# A helical minibinder at the surface of an acetyltransferase

The target was an acetyltransferase with this sequence: MNNDIDFGDLSKEHWIESLSDGTPVLIRPLREPDRERDHEFVGHVSYELRRFRFLAGFSGEASSFFERLMNVDYHHRMAYVALMHDGGQLCEIGESRYAAVPGSKNCECAVAVSEPWQRKGLGRLLMNHLIIAARSNGYERMISRDLSNNYGMHRLAKALGFSSHYLAGDVTEIIHELDLHG

The starting design was a 73-residue minibinder: LKRLKRRYFRVMKELKKFPHDAKERDDIIFAALVFKKVEDEGIEDPEHPQFKALVALLESLEEIIKRKEEAAQ

Modelled complex:
């Protein structure tokens, strides 16, 4: 192996994962140079946009939604992107996020996968990396709030070991919770 | 696989001659990680998705090298 890249550093911040069809994807934390790539991705995941908008509200300091999305400190606000090569460029095809719930050891999460890449295991891969980061950062519980008809998220949450319940008196939303220390 | 490995190392050697922006570094890192996976798993089938992905990544990097060489003239 004769190249200048230190694989030790890469393995800490970059992961090659395989989708169920064998397609390799690069998963890594979101970085500032991703700004335009992330803006393009978020524009195409309209179903999940409401959740990303809610999580972006926890930042408190950014003036616009997209600016708030870039406000990650890798501790209280974390994001992973999935990149694949298409047409001579790396394109973002998926993203997972958490934000700390103020005044608690809980964090709230969301995940989105662009439609052509859904149901190939990417959501689970992105959430697994996010869960590991949340544990490492000392959070005790991860929470996802979703519409009751988001059956894809229900299946993903179950596969990841979340338990689920409805809010009292409100069957339009479901709460998924994961014990990060259990 | 021998030919793909020679192409990979040649491309990486040529890339060392130039500075790279953040997007180009992502391409380089992705190619290096896919190459390592192809090598570690002993993938020799040209139709294998990871083999094809590495070929596509190397083609992209070769175009980056060409642009860098033209800019250096």
């Amino acid at each position: 192996m004769n190249n200048d890249i230190d694989f030790g550093d890469l393995s800490k911040e970059h992961w090659i994962e395989s989708l169920s069809d064998g397609t390799p994807v690069l998963i890594r934390p979101l970085r500032e140079p991703d700004r335009e790539r992330d803006h393009e991705f978020v524009g195409h995941v309209s179903y999940e946009l409401r959740r990303f908008r809610f999580l972006a509200g926890f930042s408190g300091e950014a003036s616009s939604f997209f600016e708030r999305l870039m406000n990650v400190d890798y501790h209280h606000r974390m994001a992973y992107v999935a990149l694949m090569h298409d047409g001579g460029q790396l394109c973002e095809i998926g993203e997972s996020r958490y934000a700390a719930v103020p005044g608690s050891k809980n964090c709230e999460c969301a995940v989105a996968v662009s439609e052509p890449w859904q149901r190939k295991g990417l959501g689970r891969l992105l959430m697994n990396h996010l869960i590991i980061a949340a544990r490492s950062n000392g959070y005790e519980r991860m929470i996802s709030r979703d519409l009751s008809n988001n059956y894809g998220m229900h299946r993903l949450a179950k596969a990841l070991g979340f338990s689920s319940h409805y809010l009292a008196g409100d069957v339009t939303e479901i709460i998924h919770e994961l014990d990060l220390h259990g | 696989l021998k030919r793909l490995k020679r192409r990979y190392f040649r491309v990486m050697k040529e890339l060392k001659k130039f500075p790279h922006d953040a997007k180009e570094r992502d391409d380089i890192i992705f190619a290096a990680l896919v190459f390592k996976k192809v090598e570690d798993e002993g993938i020799e089938d040209p139709e294998h998705p990871q083999f094809k992905a590495l070929v596509a990544l190397l083609e992209s990097l070769e175009e980056i090298i060409k642009r860098k060489e033209e800019a250096a003239q």

All structures and binding effects described here were computed, and only experiment could confirm them.

The binder met the target with its second and third helices. On helix 2, Phe30 sat in a hydrophobic patch formed by target strand residues Ile16, Pro24, Val25, Leu26, Met84 and Leu90. Binder Ile29, Ala32, Leu33 and Val34 extended the nonpolar contact, while Asp26 formed salt bridges with target Arg28 and Arg37. Helix 3 ran from target Gly22 and Pro24 across to His85. Each variant was made from the working design, the best obtained up to that point.

1. Asp26Trp replaced the helix 2 carboxylate that paired with target Arg28 and Arg37 and lay near the like-charged Asp34. The modelled complex was likely far looser than that of the starting design, and the mutation was dropped. The variant could not be placed reliably on the target. Losing the salt bridges and forcing an indole into a charged site probably outweighed any relief of repulsion.

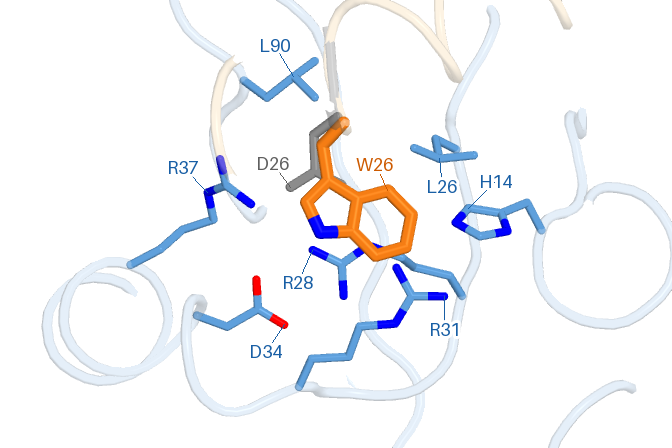
Asp26Trp laid onto the earlier design's pose, with the old side chain gray, the new one orange, and target residues, including Arg28, Asp34 and Arg37, blue. These views use one predicted model apiece and draw its polar contacts as dashes; the discussion ignores those that don't recur across predictions.

2. Ala22Leu enlarged a helix 2 residue that rested against target Pro33. Predicted binding diminished, and alanine stayed. Leucine met the same proline and found no further partner, so its branched bulk may have been awkward to accommodate.

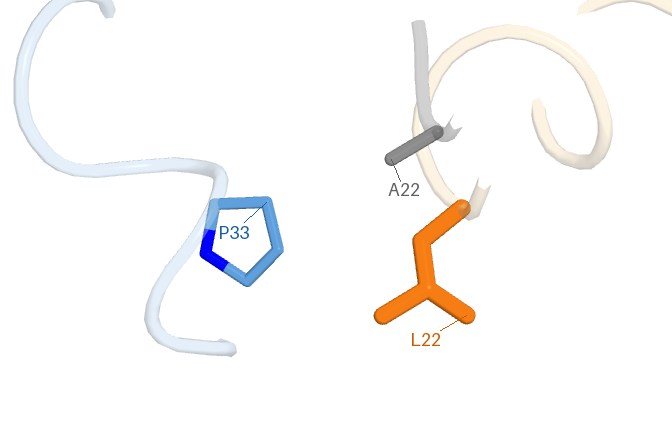
Ala22Leu beside target Pro33.

3. Lys16Tyr, Pro49Leu and Ala56Gln were made together. Lys16, on helix 1, had grazed target Asn2, Asn3 and Asp4; on helix 3, Pro49 had rested on target Gly22 and Ala56 had skimmed His85. The computed outcome was a loss of binding, and none was kept. Tyrosine settled against target Asn3 and the other two kept their predecessors' contacts, but binder Val34 parted from target Pro24. That suggested a shift in seating, though no single mutation could be blamed.

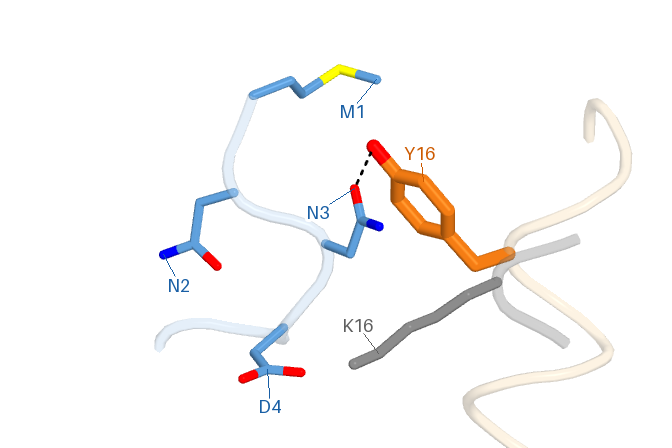
Lys16Tyr with target Met1, Asn2, Asn3 and Asp4.

4. Phe9Leu altered a helix 1 residue with no lasting target contact. The variant was predicted to perform like the working design, which stood unchanged. Leucine only brushed target Met1, consistent with a position outside the main interface.

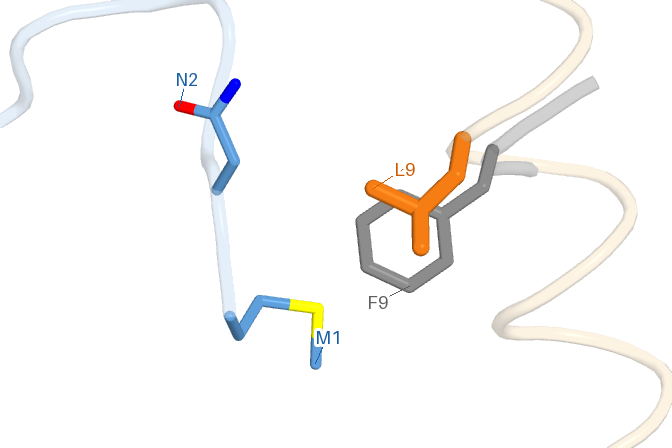
Phe9Leu with target Met1 and Asn2.

5. Lys23Ala shortened a helix 2 side chain in glancing contact with target Arg37 and Gln89. The complex was expected to be looser, so lysine remained. Alanine kept only a faint contact with target Arg37. Such marginal contacts did not explain the loss, although the lysine's charge may have complemented nearby acidic target residues.

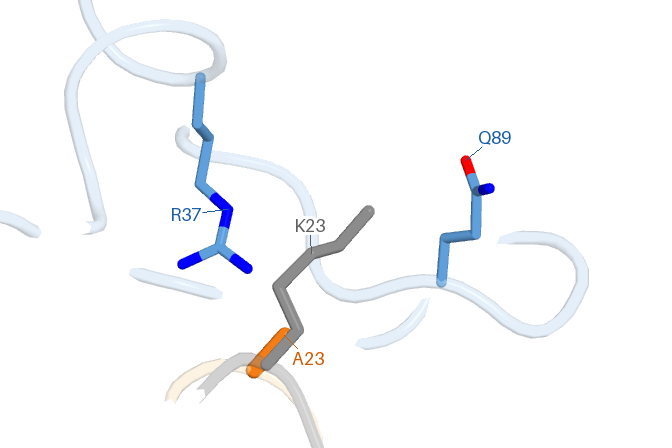
Lys23Ala with target Arg37 and Gln89.

6. Ile29Val, Phe30Leu and Lys36Phe were combined on helix 2. Ile29 had lain against target Leu10 and His14, Phe30 had occupied the hydrophobic patch, and Lys36 had just reached target Phe7. Predicted binding diminished sharply, and the set was discarded. No dependable binding geometry emerged. Shrinking two neighbouring nonpolar residues plausibly left the centre of the interface underfilled, but their effects could not be separated from each other or from that of Lys36Phe.

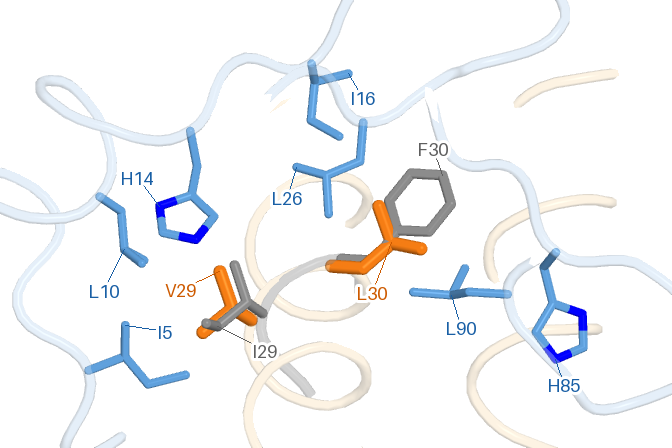
Phe30Leu and Ile29Val laid onto the earlier design's pose, with target Leu10, His14, Ile16, Leu26 and Leu90.

7. Ser60Thr added a methyl group to a helix 3 residue that touched target His85 and hydrogen-bonded to the backbone of Gly88. The outcome was a predicted gain in binding, and this variant became the working design. Threonine exchanged those contacts for a hydrogen bond to target His85. Its branched side chain may have held the hydroxyl in an orientation suited to the imidazole.

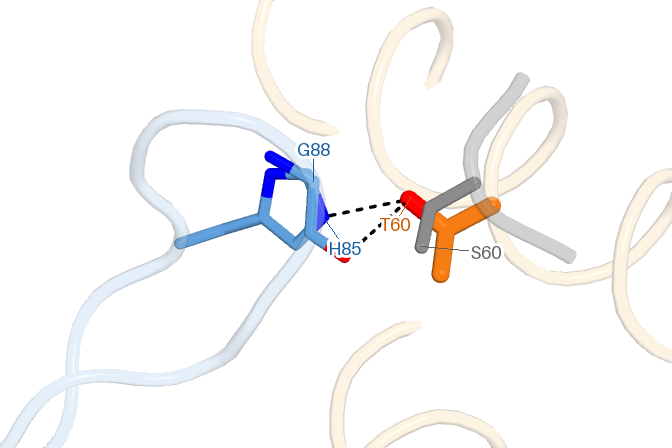
Ser60Thr with target His85 and Gly88.

8. Ala53Asp changed a helix 3 residue whose methyl group lay on target Pro24. In the predictions, the variant greatly underperformed the working design and was set aside. Its position on the target was uncertain. A carboxylate pressed against a proline ring would probably shed water without gaining a polar partner, and might also crowd the site.

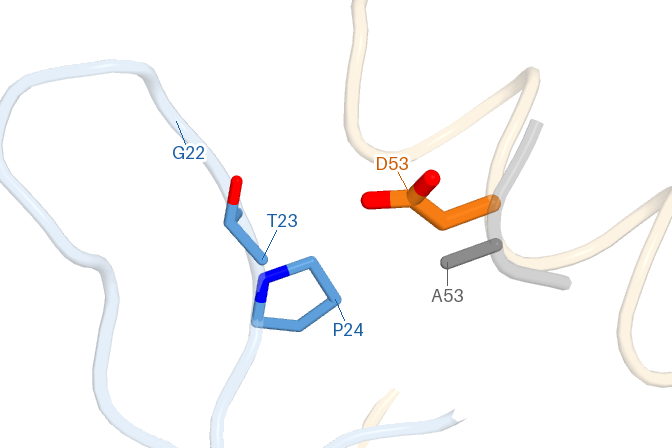
Ala53Asp with target Gly22, Thr23 and Pro24.

9. Phe30Tyr added a hydroxyl to the ring seated among target Ile16, Pro24, Val25, Leu26, Met84 and Leu90. The complex was computed to be looser, and phenylalanine was retained. Tyrosine hydrogen-bonded to the backbone of target Pro24 and reached His85 but lost Val25, while binder Thr60 gained packing against target His85. The new bond apparently did not repay the cost of burying a hydroxyl and adjusting the ring's fit.

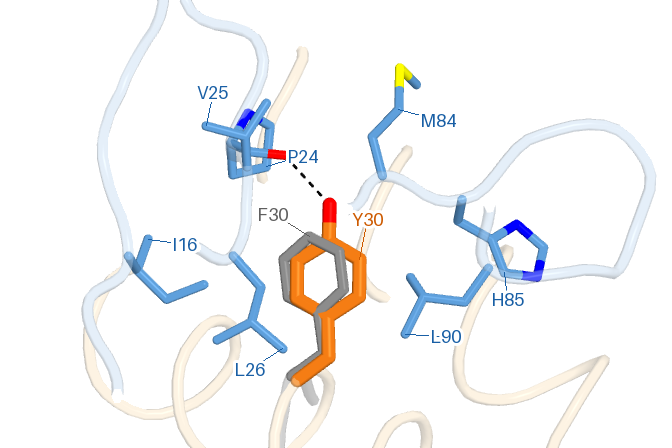
Phe30Tyr among target Ile16, Pro24, Val25, Leu26, Met84, His85 and Leu90.

10. Asp27Tyr replaced a helix 2 residue that only skirted target His85 and Leu90. Predicted binding was enhanced, and the mutation joined Ser60Thr in the working design. Tyrosine lay against target His85, Gln89 and Leu90 and hydrogen-bonded to the backbone of Gly88 and Leu90. Elsewhere, contact with target Phe7 passed from binder Ala32 to Ile28. The likely advantage was reach, since the ring covered surface that aspartate had left largely unused and also found polar partners.

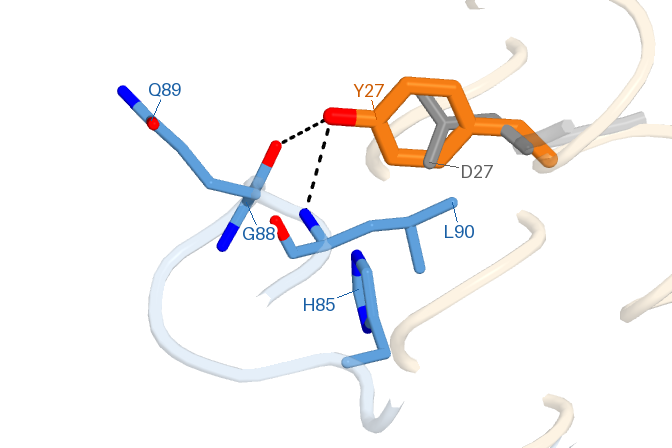
Asp27Tyr with target His85, Gly88, Gln89 and Leu90.

11. Leu1Met, Lys23His and Gln50Phe were introduced together. Leu1 had no persistent target contact, and Lys23 lightly touched target Pro33, Glu36 and Arg37. Gln50, on helix 3, rested on target Pro24 and hydrogen-bonded to Ser18 and the Gly22 backbone. The computed outcome was a gain in binding, and all three were carried forward. Binder Met1 remained free, His23 hydrogen-bonded to the backbone of target Pro33, and Phe50 spread over target Ile16, Ser18 and Pro24. Target Phe7 returned from binder Ile28 to Ala32, and binder Val34 left target Pro24. Broader nonpolar burial or the histidine's bond could have accounted for the gain, but neither was tested alone.

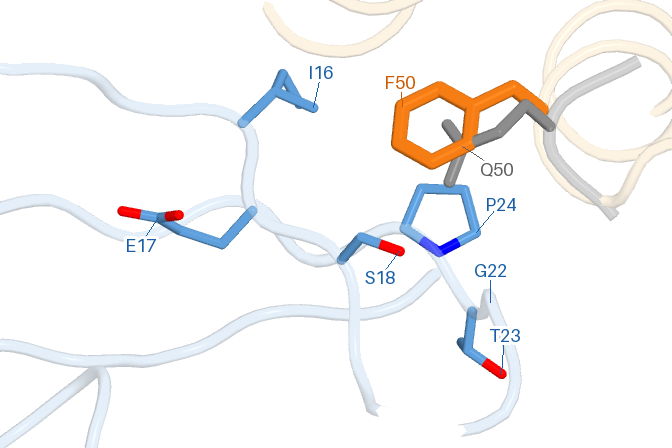
Gln50Phe with target Ile16, Ser18, Gly22 and Pro24.

12. Ala22Met lengthened the helix 2 residue lying on target Pro33. The variant was expected to bind about as well as the working design and was not adopted. Methionine touched target Arg31 as well as Pro33, while binder Tyr27 lost its bond to the backbone of target Gly88. An unbranched, flexible chain may have fitted more easily than leucine had, with the gained and lost contacts roughly cancelling.

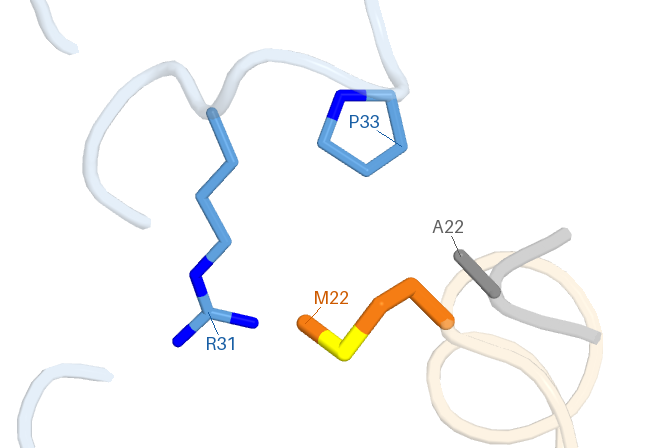
Ala22Met with target Arg31 and Pro33.

13. Ile28Thr put a smaller, more polar side chain at a helix 2 position touching target Ile5. The modelled complex was likely no tighter or looser, and isoleucine stayed. Threonine contacted target Phe7 instead, suggesting that this target loop could accept either arrangement.

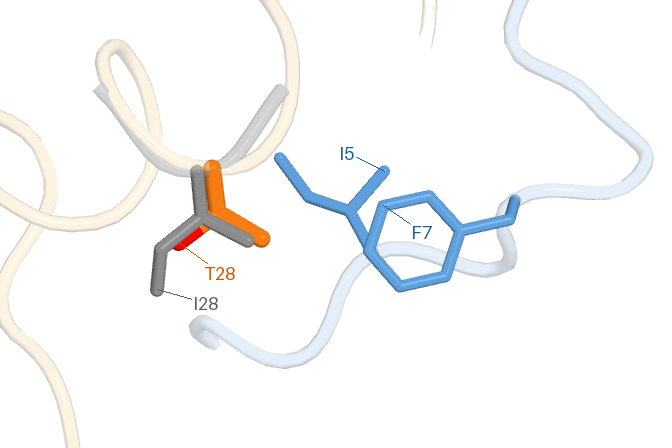
Ile28Thr with target Ile5 and Phe7.

14. Pro49Ala removed the helix 3 ring that sat against target Gly22. Predicted binding was preserved, and the working design kept its proline. Alanine maintained the contact, although binder Ala32 lost touch with target Phe7. A methyl group seemed sufficient opposite the glycine.

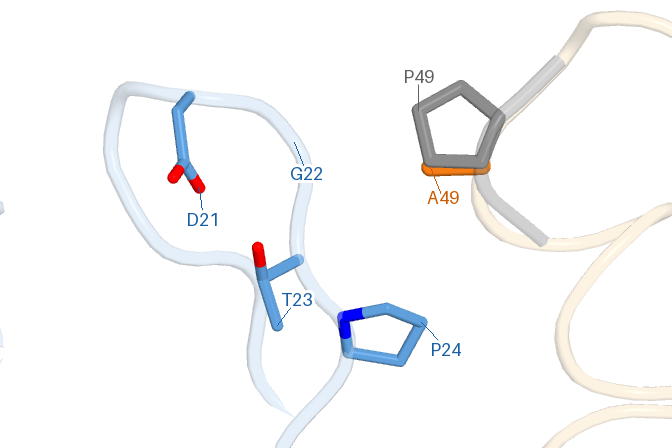
Pro49Ala with target Asp21, Gly22, Thr23 and Pro24.

15. Ala32Lys placed a long, charged side chain where helix 2 met target Phe7. The outcome was no real change in computed binding, and alanine was retained. Lysine still lay against that ring, and binder Lys16 gained contact with target Asn3. The new side chain's methylenes could presumably supply the packing while its charge stayed in water.

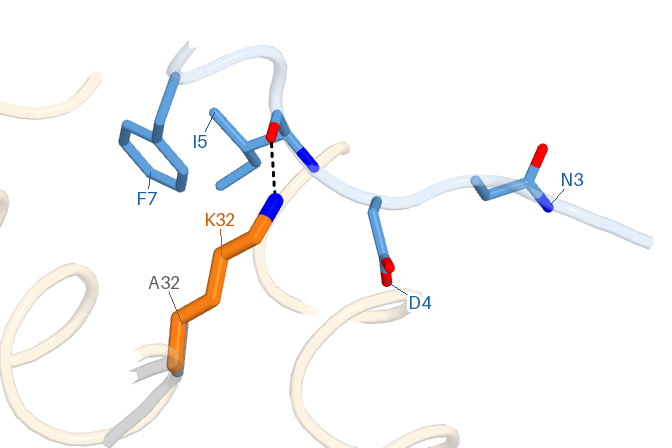
Ala32Lys with target Asn3, Asp4, Ile5 and Phe7.

The best design overall was variant 11, carrying Leu1Met, Lys23His, Asp27Tyr, Gln50Phe and Ser60Thr. It was predicted to bind far better than the starting design, and its interface was modelled with confidence.

Its sequence was: MKRLKRRYFRVMKELKKFPHDAHERDYIIFAALVFKKVEDEGIEDPEHPFFKALVALLETLEEIIKRKEEAAQ

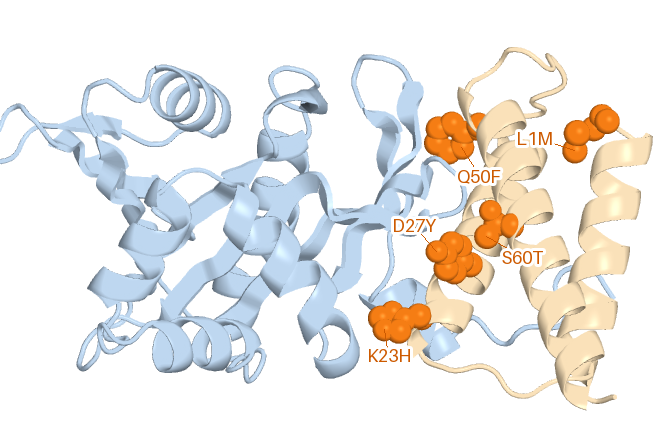
The final complex, with the target pale blue, the binder pale orange, and side chains that differ from the start shown as orange spheres.

Against this target, the predictions favored a nonpolar centre on helix 2, with phenylalanine at binder position 30 beside isoleucine at 29. Around it they favored aspartate at 26 facing target Arg28 and Arg37, and tyrosine at 27 reaching the target segment from His85 to Leu90. On helix 3 they favored a small, uncharged residue at 53 over target Pro24, and threonine at 60 for a hydrogen bond to target His85. Binder Phe50 and His23 were supported only as part of a combined change.

The predictions argued against replacing the salt-bridging Asp26 with a bulky aromatic, adding a hydroxyl at 30 or a carboxylate at 53, and using leucine at 22 or alanine at 23. Shrinking the central nonpolar pair was also suspect, though never tested in isolation. Binder positions 9, 28, 32 and 49 tolerated the single mutations tried, with no expected benefit to binding.